# Shaping a minibinder against a TNase-like protein

The target is a TNase-like domain-containing protein from Gammaproteobacteria bacterium SG8_31.

Target sequence: MAAGLLIAACTGELQDQGRVVRIYDGDSLIVQMGDGREVEVRLFGIDAPERRQPWSRRSRQALSGLVRDRQVRLAPVTQDSYGRTVAVMYTLPDGLDVNREMIRQGNAWVYRRYTRDTDLIALETAAREARLGLWALPEAERVPPWQWRSQNRRGGRSENGD

Starting minibinder: DIKEFFEKLYEEVKKDFEEMTKKVEERLKTEKDPAKRQKLENFLNDIGEYKKYSFSWIEDILKGKDSDRSAKKFLEMHEDDIEELREELEKLLR

Backbone model:
């Protein structure tokens, strides 16, 4: 108890802050926290195209452009069965909501199974109507990533990423 | 060994992107259509960002800062990405 309280008091912002050191795809990355630990992060409420899905590379590059080599703040929501921290991420010092920006740009889907955030859904709708990012793809190529994973898990290897 | 493999891969990636860049820059010298010029310029920005990302990742692997899992993910991802980029460039140059 005392050690945890002292760490929190002395390193308050460092507990939820870190530096992005690796991006795996449009919703998964590694953050080195202020205490030096590397944490695998999954962006809450969004779902990026999977490996071999159309827009996968562009989604990853978009996330990289927002956060690579940046200080970020994590607002943890939960931890998944893979040990990843599921979080909302904010860039520092400007406070940009990375999860929302990925949706706004058309670089990820809202994962409605886990969020009913009407603002996030409205951002997705606006991106779709403006044909931003993945929404510029032919309709046949716009398969939700959770559907893609379900199909590929039954017929072959599934890649890590949710 | 793994280090020698990634050192060689680094040089191959460097050459691939130099070639792609050169092709786009040569086309931009003569392309007059503003929409096509914008697509070519967007492609240059796109490969520039990808290059920064891929070199950073390979450098970490070479310094021993990445796991074997991470190195394997890079190889799988890069194979798919470079094929896609080449296809996009081919379409742009038609």
């Amino acid at each position: 108890m005392a050690a945890g309280l002292l760490i929190a008091a002395c390193t308050g912002e460092l507990q939820d802050q870190g530096r992005v050191v690796r991006i795996y795809d449009g919703d998964s990355l590694i953050v080195q926290m202020g205490d030096g630990r590397e944490v695998e992060v999954r962006l809450f409420g969004i779902d990026a195209p999977e490996r071999r899905q159309p827009w996968s590379r562009r989604s990853r590059q978009a996330l990289s452009g927002l956060v690579r080599d940046r200080q970020v703040r994590l607002a943890p929501v939960t931890q998944d069965s893979y040990g990843r921290t599921v979080a909302v991420m904010y860039t520092l010092p400007d406070g940009l909501d990375v999860n929302r920006e990925m949706i706004r740009q058309g670089n990820a889907w809202v994962y409605r199974r886990y969020t009913r955030d009407t603002d996030l859904i409205a951002l997705e709708t606006a991106a779709r109507e403006a044909r931003l990012g993945l929404w510029a793809l032919p309709e046949a190529e716009r398969v939700p990533p959770w559907q893609w994973r379900s199909q590929n898990r039954r017929g072959g290897r599934s890649e890590n990423g949710d | 060994d793994i280090k020698e493999f990634f050192e060689k891969l680094y040089e191959e990636v460097k050459k691939d992107f130099e070639e792609m860049t050169k092709k786009v820059e040569e086309r931009l010298k003569t392309e007059k259509d503003p929409a096509k010029r914008q697509k070519l310029e967007n492609f240059l920005n796109d490969i520039g960002e990808y290059k920064k990302y891929s070199f950073s990742w390979i450098e970490d692997i070479l310094k021993g800062k990445d796991s074997d899992r991470s190195a394997k993910k890079f190889l799988e991802m890069h194979e798919d990405d470079i094929e896609e980029l080449r296809e996009e460039l081919e379409k742009l140059l038609r």

Every structure and binding effect described here is a computational prediction, with no experimental measurement behind it.

## Target Arg57 and the strand around Arg22

The first variant carries L85A in binder helix 3, where Leu85 packs against target Arg57. It ranks far below its parent, the starting design. Ala85 only grazes the arginine. An arginine has a hydrocarbon stem beneath its charged tip, and alanine is probably too short to cover it.

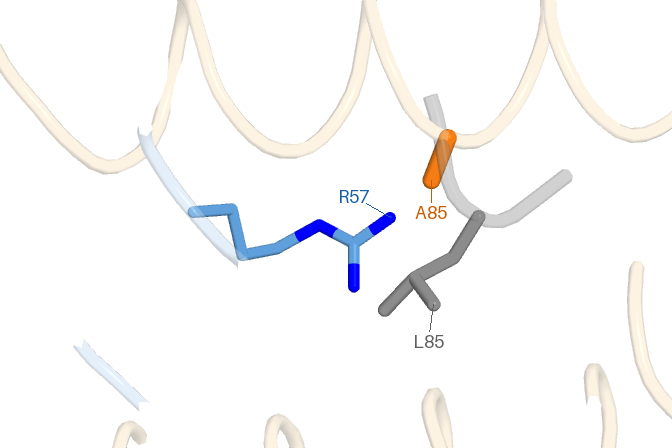
L85A beside target Arg57, with the old side chain in gray, the new one in orange and the target in blue. Each close-up shows one of several predicted models, with close polar atoms joined by dashes; only those that persist from model to model count as bonds in the text.

The next variant combines D60Y in helix 2 with E88Y in helix 3. Asp60 forms a salt bridge with target Arg22, and Glu88 with target Arg57 and Arg58. The ranking is essentially unchanged, so the parent stays. Tyr60 packs on target Val21 and Arg22 and hydrogen-bonds to Glu38, while Tyr88 finds no lasting partner. New contacts, including a few elsewhere, may offset the lost charge pairs.

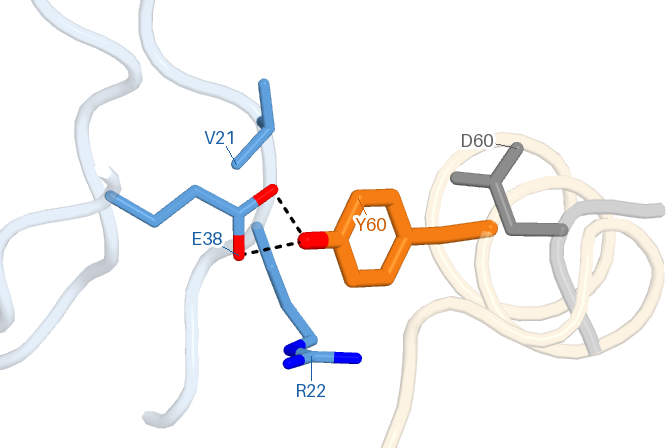
D60Y with target Val21, Arg22 and Glu38.

Y53V and W57D replace two aromatic residues in helix 2. Tyr53 packs on target Ile23 and Arg60 and hydrogen-bonds to the Ile23 backbone, while Trp57 rests on target Arg22 and Tyr24. The modelled interface deteriorates. Asp57 pairs with target Arg22 and Arg68, but Val53 only brushes Ser64 and Arg68. The new salt bridges seem not to repay the lost contacts, though the two mutations cannot be judged separately.

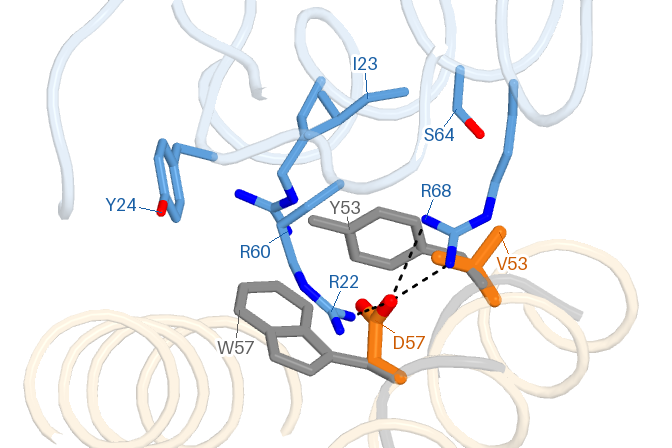
Y53V and W57D among target Arg22, Ile23, Tyr24, Arg60, Ser64 and Arg68.

## Binder residues facing the target's arginines

E88P puts proline in helix 3, replacing the glutamate that pairs with target Arg57 and Arg58. This variant ranks much lower, and no reliable bound arrangement is predicted. The variant with Tyr88 lost the same salt bridges and held level, so the likelier problem is proline itself, which lacks the backbone NH that a helix uses for hydrogen bonding.

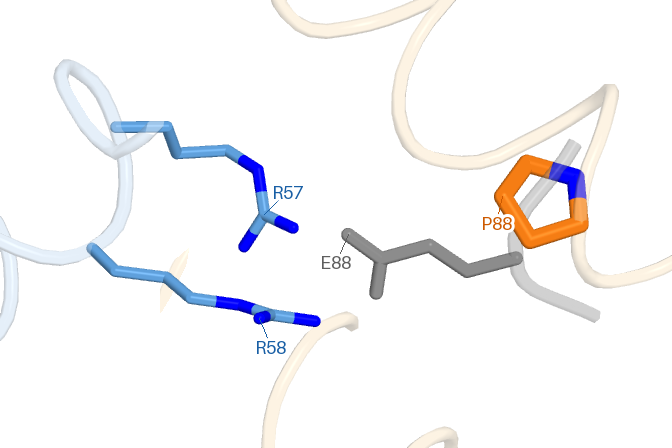
E88P beside target Arg57 and Arg58.

L85I and E88K change both the leucine lying on target Arg57 and the glutamate paired with Arg57 and Arg58. The result ranks lower than the parent. Ile85 preserves the packing, whereas Lys88 brings a positive charge close to both arginines. Repulsion is the more plausible cause, although it is not tested alone.

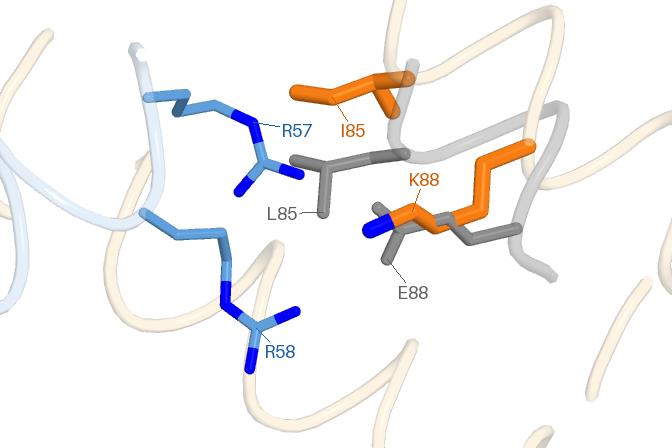
L85I and E88K with target Arg57 and Arg58.

In helix 2, Asp46 forms salt bridges with target Arg57 and Arg58 and hydrogen bonds with Gln61. D46H replaces it, while L85E replaces the leucine against Arg57. The modelled interface deteriorates sharply, leaving no trustworthy placement of the binder. Histidine gives up the negative charge and glutamate gives up a hydrophobic surface, and either loss could be responsible.

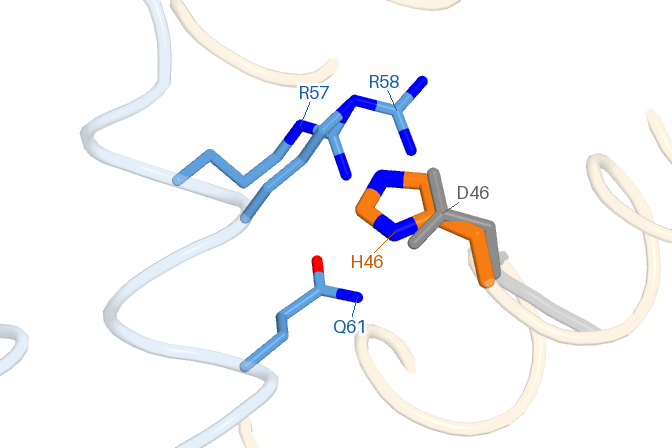
D46H near target Arg57, Arg58 and Gln61, with the variant laid onto the parent's pose.

D80E lengthens the helix 3 aspartate that pairs with target Arg51 and Arg52, and E88K again reverses the charge facing Arg57 and Arg58. Together they rank far lower, and the binder's position becomes uncertain. The fall is steeper than in the earlier Lys88 variant. This hints that length matters at position 80 as well as charge, but there are no dependable contacts to confirm it.

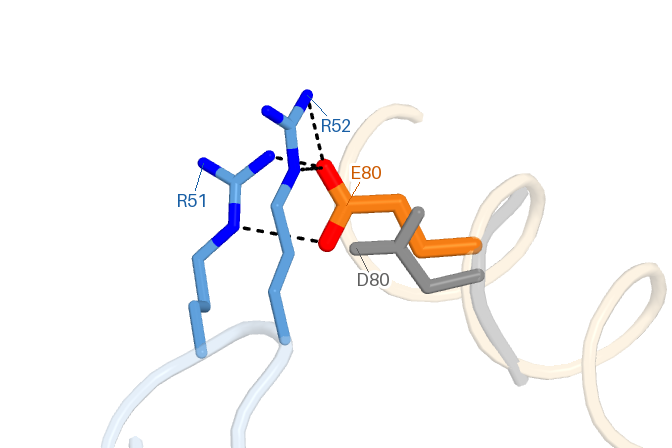
D80E beside target Arg51 and Arg52.

## The strand at Tyr24 and its flanking helices and loops

D60N removes the helix 2 charge paired with target Arg22. It comes with S70E in helix 3, where Ser70 lies just within reach of target Arg22 and Tyr24. The modelled interface improves, and this variant becomes the parent. Asn60 hydrogen-bonds to the backbone of target Val21, and Glu70 both packs on Tyr24 and hydrogen-bonds to it. Binder Trp57 gains a hydrogen bond to the target's Ile23 backbone, while binder Arg69 loses its salt bridge to target Glu40. A closer fit along the strand probably explains the gain, which belongs to the pair.

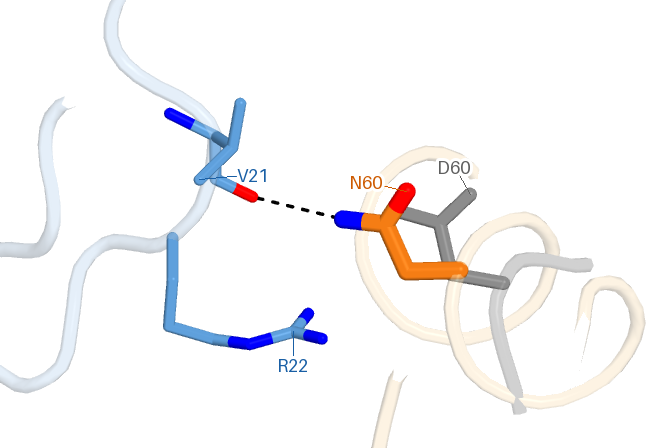
D60N with target Val21 and Arg22.

On this new parent, E84W replaces a helix 3 glutamate that forms a salt bridge with target Arg57. The ranking drops steeply, and the prediction no longer settles on a convincing complex. Tryptophan can stack on arginine, but here it removes a charge partner and may be too bulky for the space.

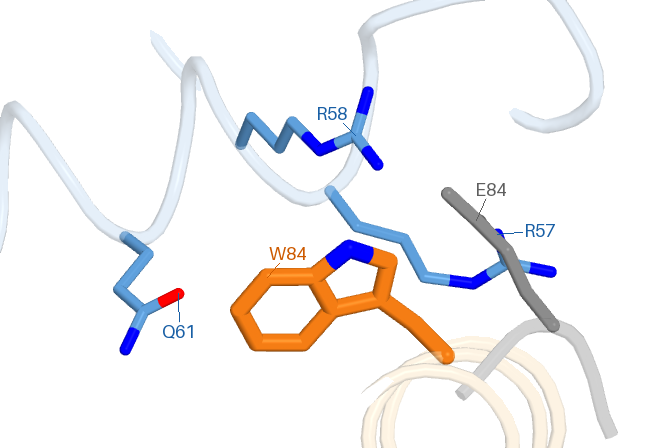
E84W near target Arg57, Arg58 and Gln61.

E49L and Y53M both lie in helix 2. Glu49 pairs with target Arg68, and Tyr53 contacts target Ile23 and Arg60. This variant falls far below the parent. Met53 packs on target Gln61, which Leu49 hardly reaches, and binder Trp57 loses its backbone hydrogen bond. These nonpolar side chains can supply neither the salt bridge nor the tyrosine's hydrogen bond, which probably loosens the helix's hold.

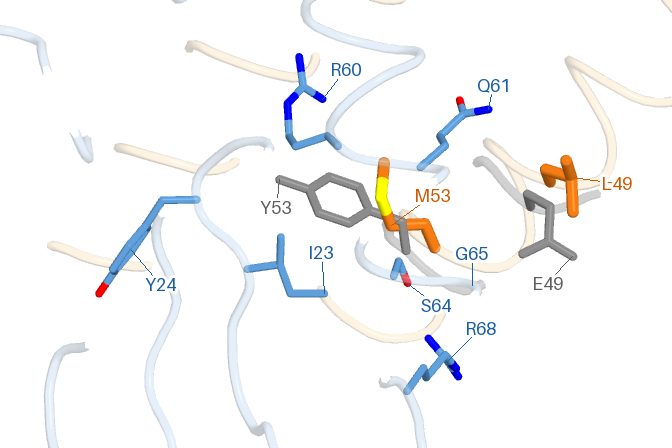
E49L and Y53M among target residues including Ile23, Arg60, Gln61 and Arg68.

Y50F trims the hydroxyl from a helix 2 tyrosine packed on target Arg57 and Gln61, while E76R replaces a helix 3 glutamate paired with target Arg51. The modelled interface deteriorates markedly. Phe50 keeps the packing, but Arg76 sets a like charge beside Arg51, and binder Asp46 and Trp57 each lose a backbone hydrogen bond. Charge reversal is the natural suspect, though the missing hydroxyl may contribute.

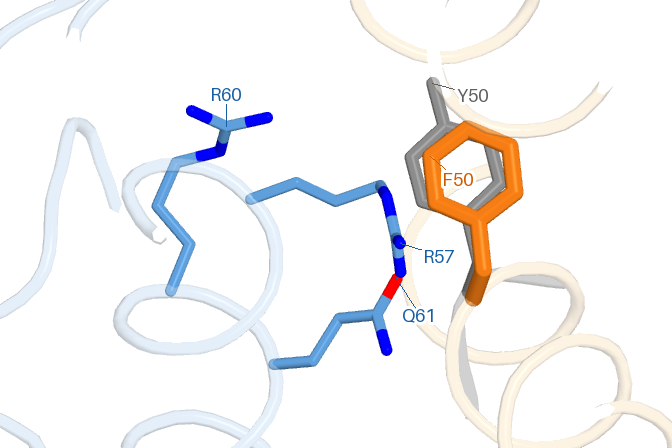
Y50F with target Arg57, Arg60 and Gln61.

N60R changes the asparagine bonded to the target's Val21 backbone, and D80S shortens the aspartate paired with target Arg51 and Arg52. The combination ranks lower. Binder Arg60 gains a salt bridge with target Glu38 but also sits near the positive Arg22, and Ser80 makes only glancing contact with Arg52. One new charge pair apparently cannot cover the two lost and the added repulsion.

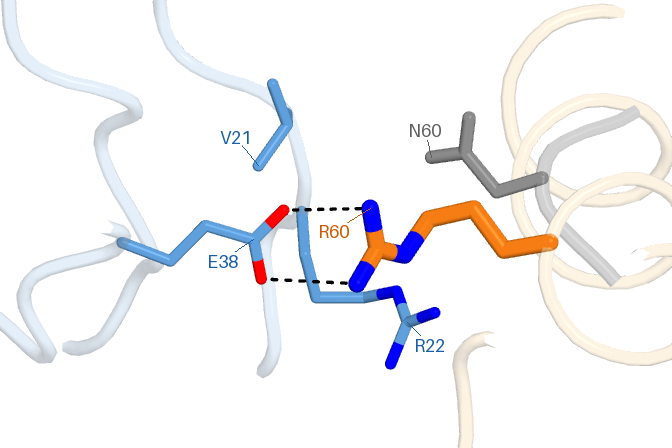
N60R with target Val21, Arg22 and Glu38.

S56K replaces a helix 2 serine that skims target Val21, and E76D shortens the glutamate paired with target Arg51. Here the modelled interface deteriorates. Lys56 makes no consistent contact, Asp76 scarcely reaches Arg51, and binder Trp57 loses its backbone hydrogen bond. Position 76 seems to need glutamate's reach as well as its charge, although the lysine may share responsibility.

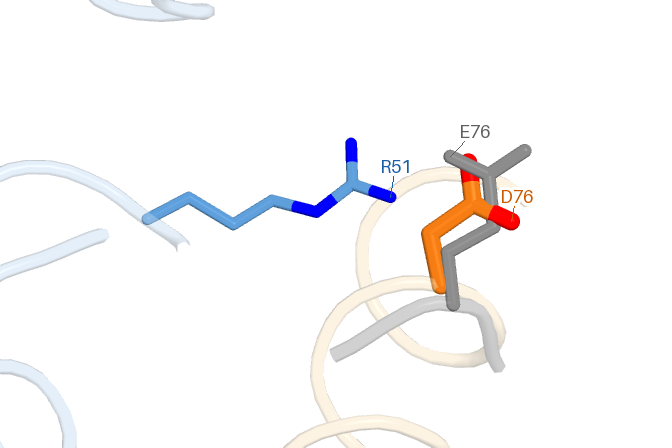
E76D beside target Arg51.

## Helices 2 and 3 across the target's basic face

N42D alters a helix 2 asparagine with no regular target contact, and L85I again changes the leucine against target Arg57. The variant ranks higher and takes over as the parent. Asp42 stays clear of the target and Ile85 packs much as leucine did, so the contacts do not explain the gain. Extra negative charge may suit this arginine-rich surface from a distance, or isoleucine may fit a little better.

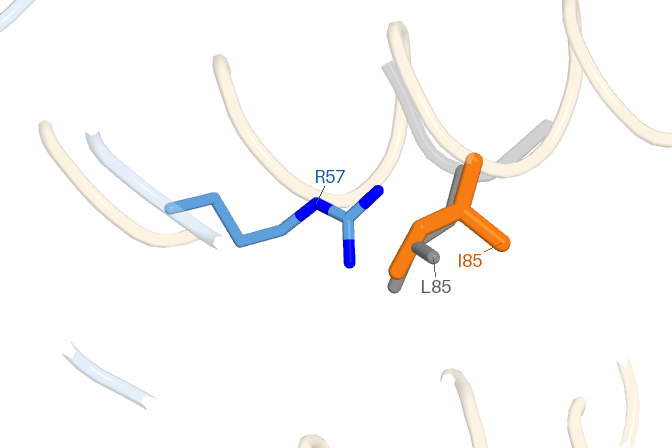
L85I against target Arg57.

W57E is a single mutation in helix 2, where Trp57 packs on target Arg22 and Tyr24 and hydrogen-bonds to the Ile23 backbone. The modelled interface improves, and Glu57 is carried forward. It keeps the backbone hydrogen bond, packs on Arg22 and Ile23, and adds a salt bridge with Arg22. Binder Tyr53 gives up its Ile23 contacts and hydrogen-bonds to target Arg60.

Glutamate probably succeeds by supplying charge, packing and a hydrogen bond at once. The earlier Asp57 also paired with Arg22, but it was shorter, made no such backbone bond and came with the loss of Tyr53.

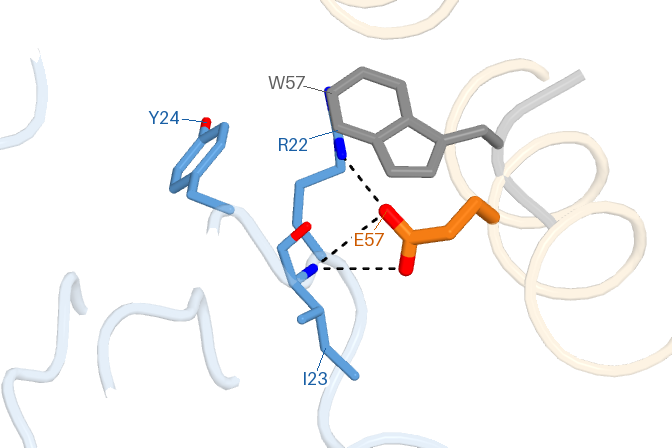
W57E with target Arg22, Ile23 and Tyr24.

E57Y returns a ring to this position, replacing the glutamate that engages target Arg22 and Ile23. It ranks far lower. Tyr57 retains the backbone hydrogen bond and the packing on Arg22, but loses the salt bridge and the packing on Ile23. Binder Tyr53 also loses contact with target Arg60 and Gln61. Although binder Asp66 now pairs with Arg22, the ring seems to cost both a well-placed charge and its neighbor's fit.

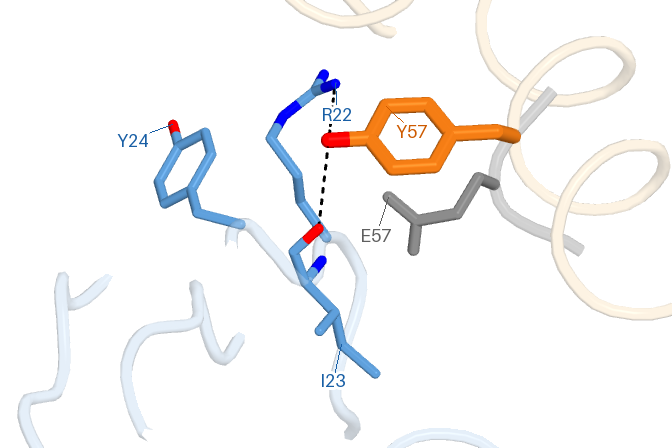
E57Y with target Arg22, Ile23 and Tyr24.

E49R in helix 2 and D80Q in helix 3 replace acidic residues, the first paired with target Arg68 and the second with target Arg51 and Arg52. The modelled interface deteriorates severely. Arg49 packs on target Gln61 and Gln80 on Arg52, but all three salt bridges are gone, as is the one between binder Glu70 and target Arg22. Packing appears to be a poor substitute for charge pairing at these sites.

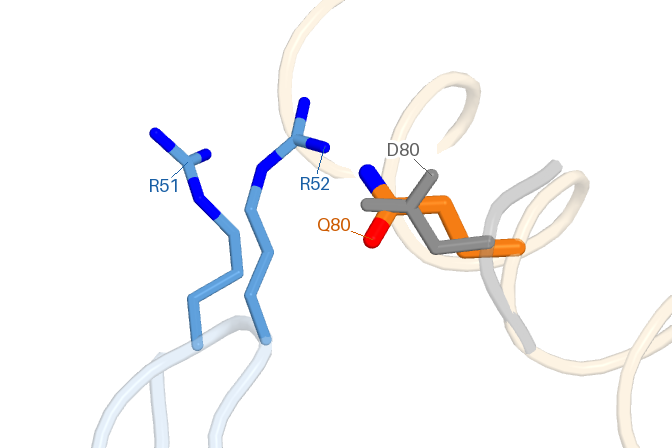
D80Q beside target Arg51 and Arg52.

## What this target wants

The best design carries N42D, W57E, D60N, S70E and L85I. It ranks far higher than the starting minibinder, and its interface is predicted with confidence.

Final sequence: DIKEFFEKLYEEVKKDFEEMTKKVEERLKTEKDPAKRQKLEDFLNDIGEYKKYSFSEIENILKGKDSDREAKKFLEMHEDDIEEIREELEKLLR

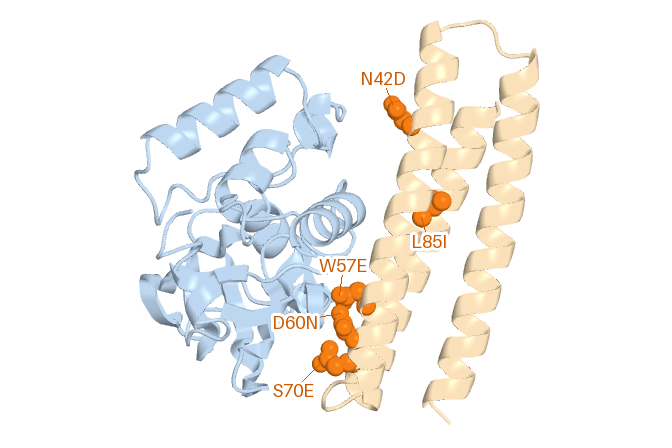
The whole final complex, with the target in pale blue, the binder in pale orange and the side chains that differ from the start as orange spheres.

The predictions favor acidic side chains placed to meet the target's many arginines. Binder Asp46, Glu84 and Glu88 surround target Arg57, with Asp46 and Glu88 also reaching Arg58. Binder Asp81 pairs with target Arg60, and Glu49 with Arg68. At the target's Arg51 and Arg52 loop, length seems to count too, with glutamate preferred at binder position 76 and aspartate at 80, though these were only changed alongside other mutations.

Along the target strand from Val21 to Tyr24, the models favor polar residues that also pack. Glutamate at binder position 57 has the clearest support, outranking both tryptophan and tyrosine in single mutations. Glu70 meets target Arg22 and Tyr24, and the neutral Asn60 lies on Val21.

The charge pairs also appear to need packing beside them: leucine or isoleucine at binder position 85 and an aromatic ring at 50 against target Arg57, and tyrosine at 53 against target Arg60 and Gln61. The predictions argue against shrinking position 85, putting tryptophan at 84 or proline at 88, and placing lysine or arginine where an acidic residue faces a target arginine.